The starting design is a nanobody set against a YlxR domain-containing protein from Bacillota, which it meets with all three CDRs and part of its framework. Everything here, structures and binding effects alike, comes from computation rather than experiment.

Target: MKKKTPPMRICVGCGELCNKKEMLRIVASPEGTIAIDRTGKAAGRGAYIEPKAECFETAYKAKRLERSLKRAVSADIYENLKAELGLNEAE

Starting nanobody: QVQLQESGGGLVQAGGSLRLSCAASGSSVRKSLATWYRQAPGKQREWVATMLFKGEIFYASSVEGRFTLSRDNAKNTVYLQMNSLKPEDTAVYYCNLFRKFRNYWGQGTQVTVSS

Numbering runs sequentially along each chain, not by an antibody scheme. The nanobody's L33 (CDR1) and L52 (CDR2) lean against the target's helical F56, while its W47, T50 and F58 gather around target P51. Farther along CDR2, F53 and K54 meet target E84, and E56 pairs with target R38. CDR3 residues F98, K100 and F101 cover the target's A53 and E57 and its tail from G86 onward. Changes are always on the nanobody, and each mutant is compared with the template, the best design so far.

The first mutant combines L33V, L52A, F53Y and K100H, and is expected to hurt binding badly. The model cannot place it reliably, so there are no new contacts to read. Both leucines touching target F56 get smaller, which may leave that ring poorly covered, but the changes facing E84 and the tail could matter too.

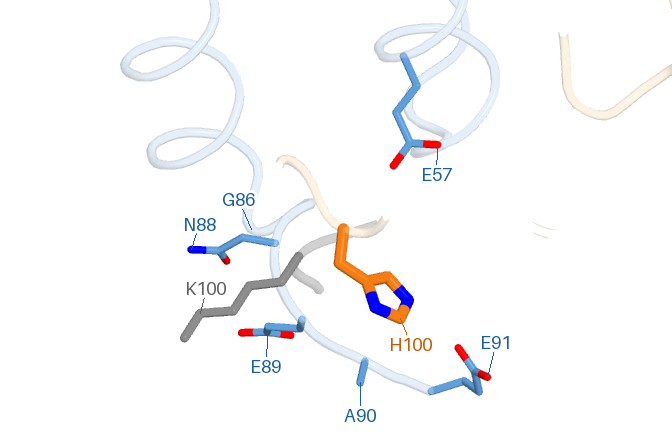
K100H near target G86, A90 and E91, with the old side chain in gray, the new one in orange and target residues in blue. In every panel, a dashed line is a polar contact in that particular model; the discussion ignores those that don't recur across predictions.

E56M with K100R is expected to help. Binder E56 had a salt bridge to target R38 but also sat near the like-charged E84. Methionine gives up the bridge, removes that likely repulsion and lies against target I36 and R38. In CDR3, arginine trades lysine's hydrogen bond to the E91 backbone for a salt bridge with that residue, and its own backbone bonds to target G86. Either change could be responsible, and both enter the template.

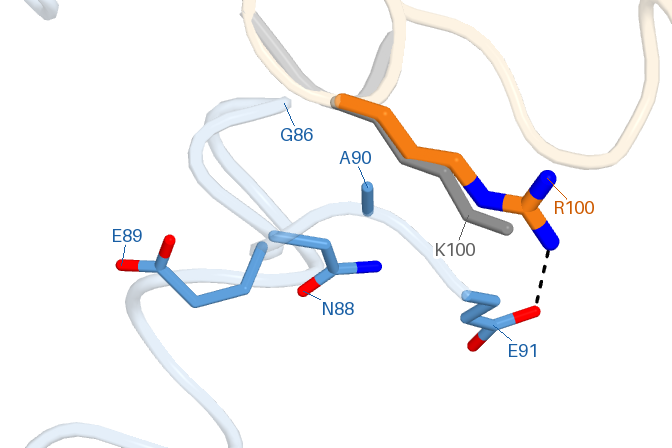
K100R beside target G86, A90 and E91.

F53P, K54R, F98Y and F101L together should help again. Proline shifts position 53's contacts from target A83 and E84 to E84 and L85. The arginine at 54 hydrogen-bonds to target N80 and forms a salt bridge with E84. Y98 keeps the ring against target A53 and G86 and adds a hydrogen bond to E57, as its hydroxyl allows. L101 touches target L87 and E89, a smaller patch than phenylalanine covered. The new polar contacts plausibly outweigh that loss, and all four changes are kept.

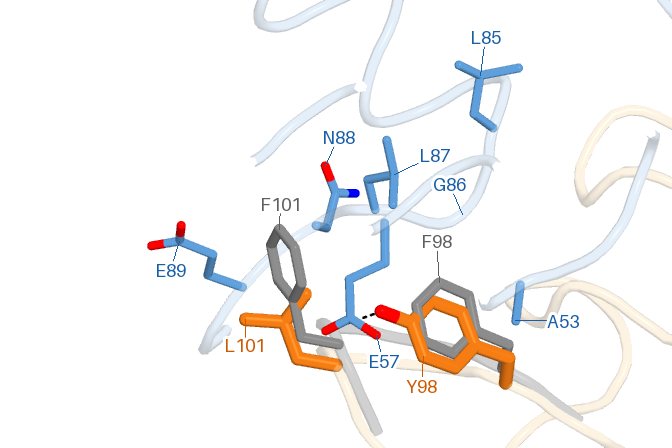
F101L and F98Y among target A53, E57, G86, L87 and E89.

L52R plus M56W is expected to hurt a great deal, and no dependable pose emerges. Binder L52 had been resting on target L24 and F56, a greasy spot that probably accommodates a charge poorly. Tryptophan may also be too bulky where methionine lay along target I36 and R38.

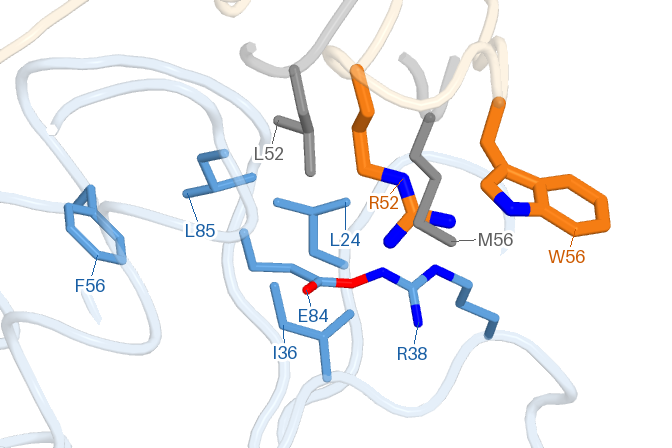
L52R and M56W with target L24, I36, R38 and F56.

Heavy harm is also expected from T35K, T50M, Y98F and R100Y, which leave the binding geometry uncertain. T35 and R100 made only glancing contacts in the template. T50, however, hydrogen-bonded to the backbone of target P51, and Y98 to target E57. The replacements lack those hydroxyls, and longer side chains at 35 and 50 might crowd P51.

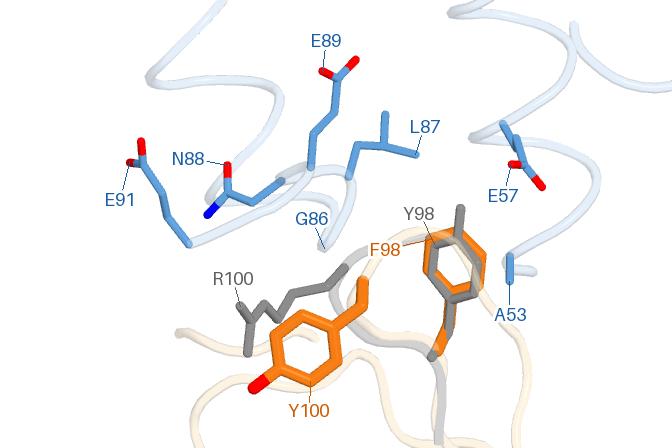
Y98F and R100Y, laid onto the template's pose, near target A53, E57, G86 and E91.

Y59N with Y98I is expected to hurt severely, again without a trustworthy pose. Binder Y59 only grazed target E22, so suspicion falls more on 98, where isoleucine offers neither a flat ring for target A53 and G86 nor a hydrogen bond for E57. An indirect role for Y59 remains possible.

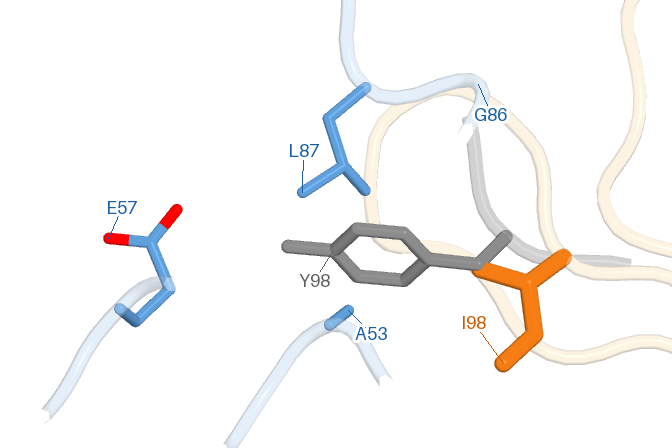
Y98I next to target A53, E57, G86 and L87.

Pairing L52G with Y98Q should hurt considerably. Glycine abandons target L24 and F56, and glutamine just brushes A53, without the bond to E57. The damage spreads, with binder L33 losing target A53 and F56 and binder W47 losing P51. New contacts from R54 and M56 apparently cannot make up for a hollowed-out hydrophobic center.

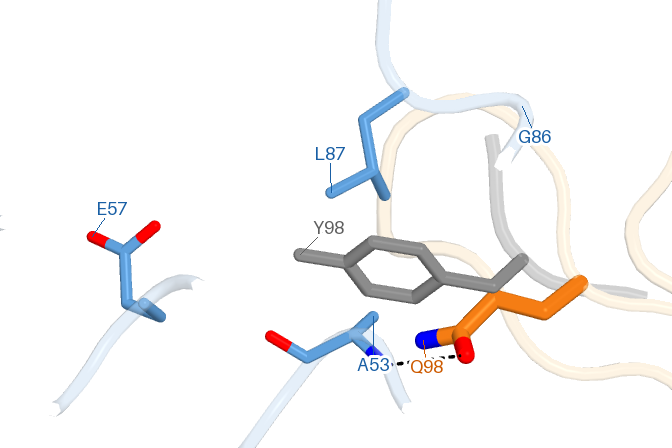
Y98Q with target A53, E57, G86 and L87.

T35S and Y98H are expected to hurt. Serine, like threonine, hardly reaches target P51. Histidine still sits against target A53 and hydrogen-bonds to E57, which binder L101 now also touches, but it loses G86. This suggests that the bond to E57 is not enough and the larger ring matters too, although T35S cannot be excluded.

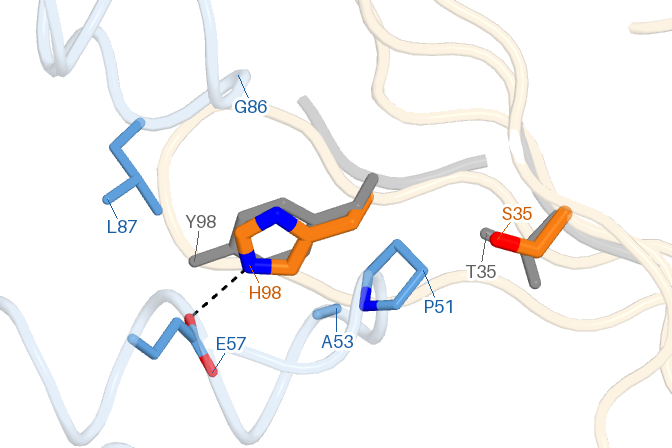
Y98H and T35S near target P51, A53, E57 and G86.

The prediction for R54E with N103Y is that it hurts. Glutamate stays against target E84, but loses the salt bridge and the hydrogen bond to N80, and puts two negative charges together. That likely costs more than binder Y103 gains by contacting target A53 and bonding to the backbone of target E54.

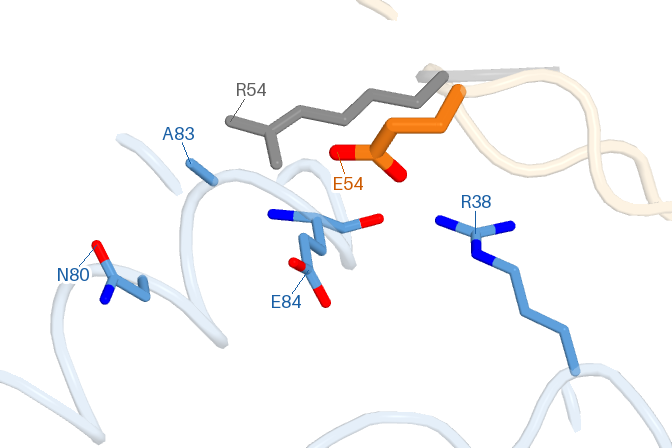
R54E facing target R38, N80, A83 and E84.

R54N combined with Y59G is likewise expected to hurt. Asparagine leaves target N80 and E84 for R38, where it makes a backbone hydrogen bond. Position 59 remains marginal to target E22, though glycine may loosen the strand. Binder L33, W47 and Y98 each give up some packing, and a salt bridge from R100 to target E91 does not appear to compensate.

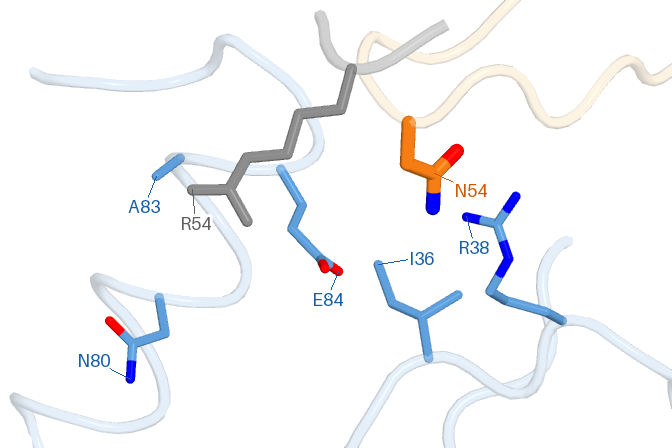
R54N with target R38, N80 and E84.

With F58K and Y98T, the expected effect is again to hurt. Lysine keeps target M23 and L24 and bonds to the M23 backbone, but lets go of P51. Threonine seems too short to replace tyrosine against target A53, G86 and E57. Binder T50 also loses its bond to P51, and L33 trades target F56 for L85, so both patches seem to loosen even as binder K31 picks up E91.

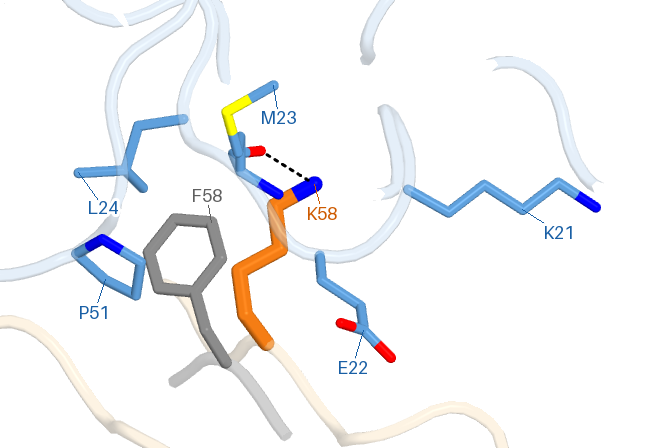
F58K beside target M23, L24 and P51.

L52W plus R99K is expected to hurt. The tryptophan contacts target P51, L85 and L87 instead of leucine's L24 and F56, and the whole nanobody shifts. Binder L33 comes off F56, and R54 loses its salt bridge to target E84. Position 99 goes from a faint touch on target E91 to nothing persistent, so excess bulk at 52 is the likelier cause.

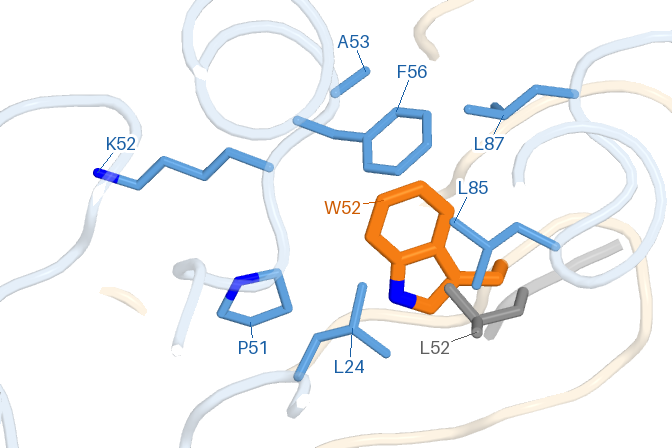
L52W among target L24, P51, F56, L85 and L87.

P53F, R54K, M56F and Y98F should hurt substantially. Three of these restore starting residues. Position 53 loses target L85, lysine lacks arginine's bonds to N80 and E84, and F98 keeps broad contact but cannot hydrogen-bond to E57. The phenylalanine at 56 touches target I36 and R38 as methionine did. The lost polar contacts may contribute, though the contacts do not fully explain so large a drop.

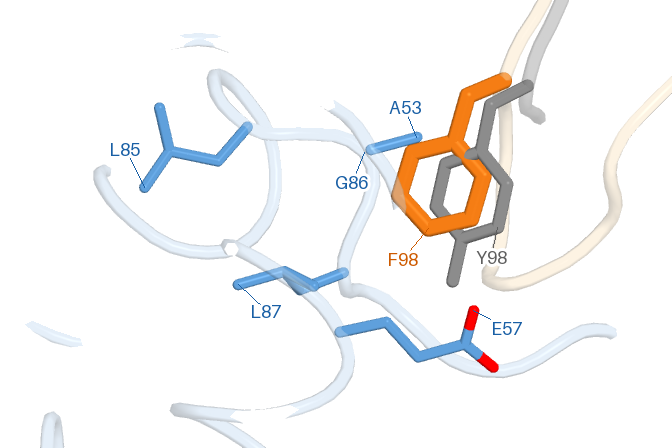
Y98F against target A53, E57, G86 and L87.

P53T with F58M is expected to help. Proline only touched target E84 and L85, whereas threonine hydrogen-bonds to the backbone of A83 and E84, including a backbone-to-backbone bond. It has the hydroxyl and NH that proline lacks, which suit exposed carbonyls at a helix end. The flexible M58 keeps target M23, L24 and P51 and adds E22, and binder M56 now reaches L24. Both changes join the template. R54 loses its salt bridge to target E84, so that bridge looks dispensable here.

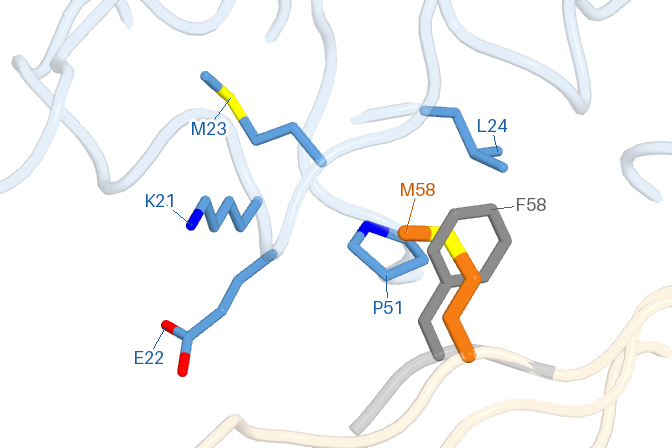
F58M alongside target E22, M23, L24 and P51.

T53P, R54W, Y98T and L101I are expected to hurt markedly. Proline removes the hydrogen bonds to target A83 and E84, and tryptophan leaves E84 for I36, R38 and L85, possibly displacing binder M56, which loses I36. T98 retains only target A53, and binder L52 comes away from F56. Isoleucine keeps leucine's contacts and adds a backbone bond to target L87, making it the least likely culprit.

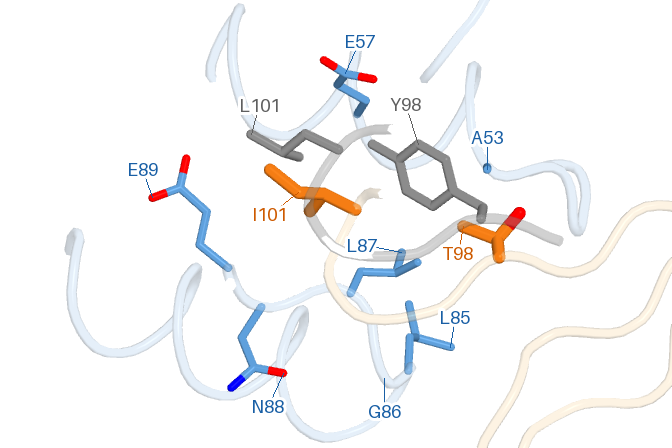
Y98T and L101I near target A53, E57, G86, L87 and E89.

L33Y, T53H, M56Q and R99H should also hurt badly, and the model finds no convincing placement. Tyrosine may be too large for leucine's place against target A53 and F56. Histidine may disrupt threonine's bonds to the helix end, and glutamine is more polar than methionine beside target L24 and I36. Binder R99 only skimmed target G86.

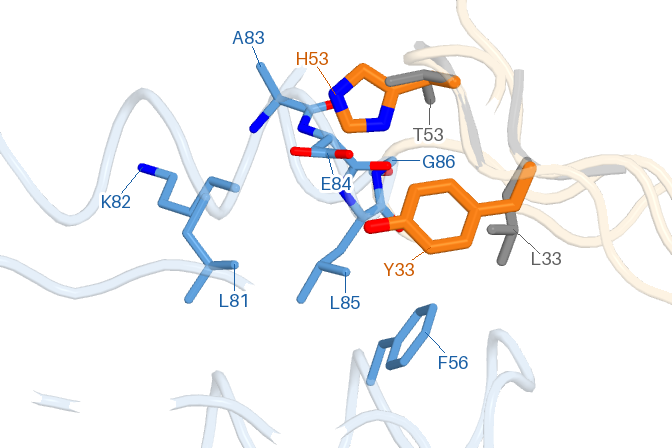
L33Y and T53H, laid onto the template's pose, near target F56, A83, E84 and L85.

The best design overall is the template left by P53T and F58M. Relative to the start it carries F53T, K54R, E56M, F58M, F98Y, K100R and F101L. It is predicted to bind far better, and its modelled interface is confident.

Final nanobody: QVQLQESGGGLVQAGGSLRLSCAASGSSVRKSLATWYRQAPGKQREWVATMLTRGMIMYASSVEGRFTLSRDNAKNTVYLQMNSLKPEDTAVYYCNLYRRLRNYWGQGTQVTVSS

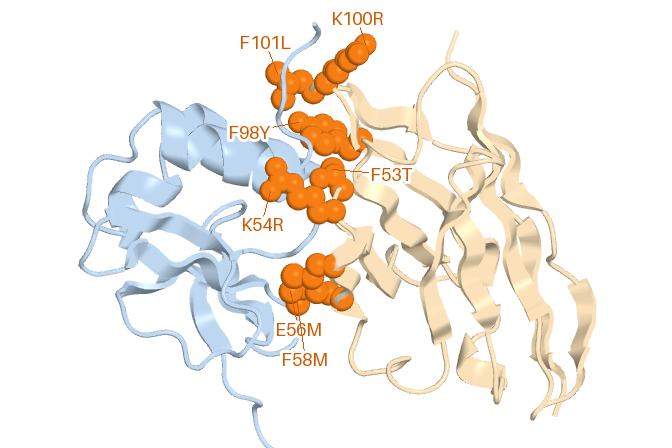
The final complex, with the target in pale blue, the nanobody in pale orange and side chains that differ from the start as orange spheres.

Every mutant carries several changes, so preferences at single positions are inferences. The predictions favor a medium-sized hydrophobic center, with binder L33 and L52 on target F56 and flexible methionines at 56 and 58 spanning target L24, I36 and P51. Binder W47 and T50 hold P51, while S61 hydrogen-bonds to target E22.

Around that center, they favor threonine at 53 for the backbone of target A83 and E84, and arginine at 54 against E84. Tyrosine at 98 supplies both a ring for target A53, G86 and L87 and a hydroxyl for E57. R100 and L101 lie along the target's tail, though R100's partners vary between models.

The things to avoid are shrinking, enlarging or charging L52, placing acidic residues near target E84, putting aromatics at 56 or lysine at 58, and replacing Y98 with something smaller. Extra contacts at the rim do not rescue the mutants that loosen the center.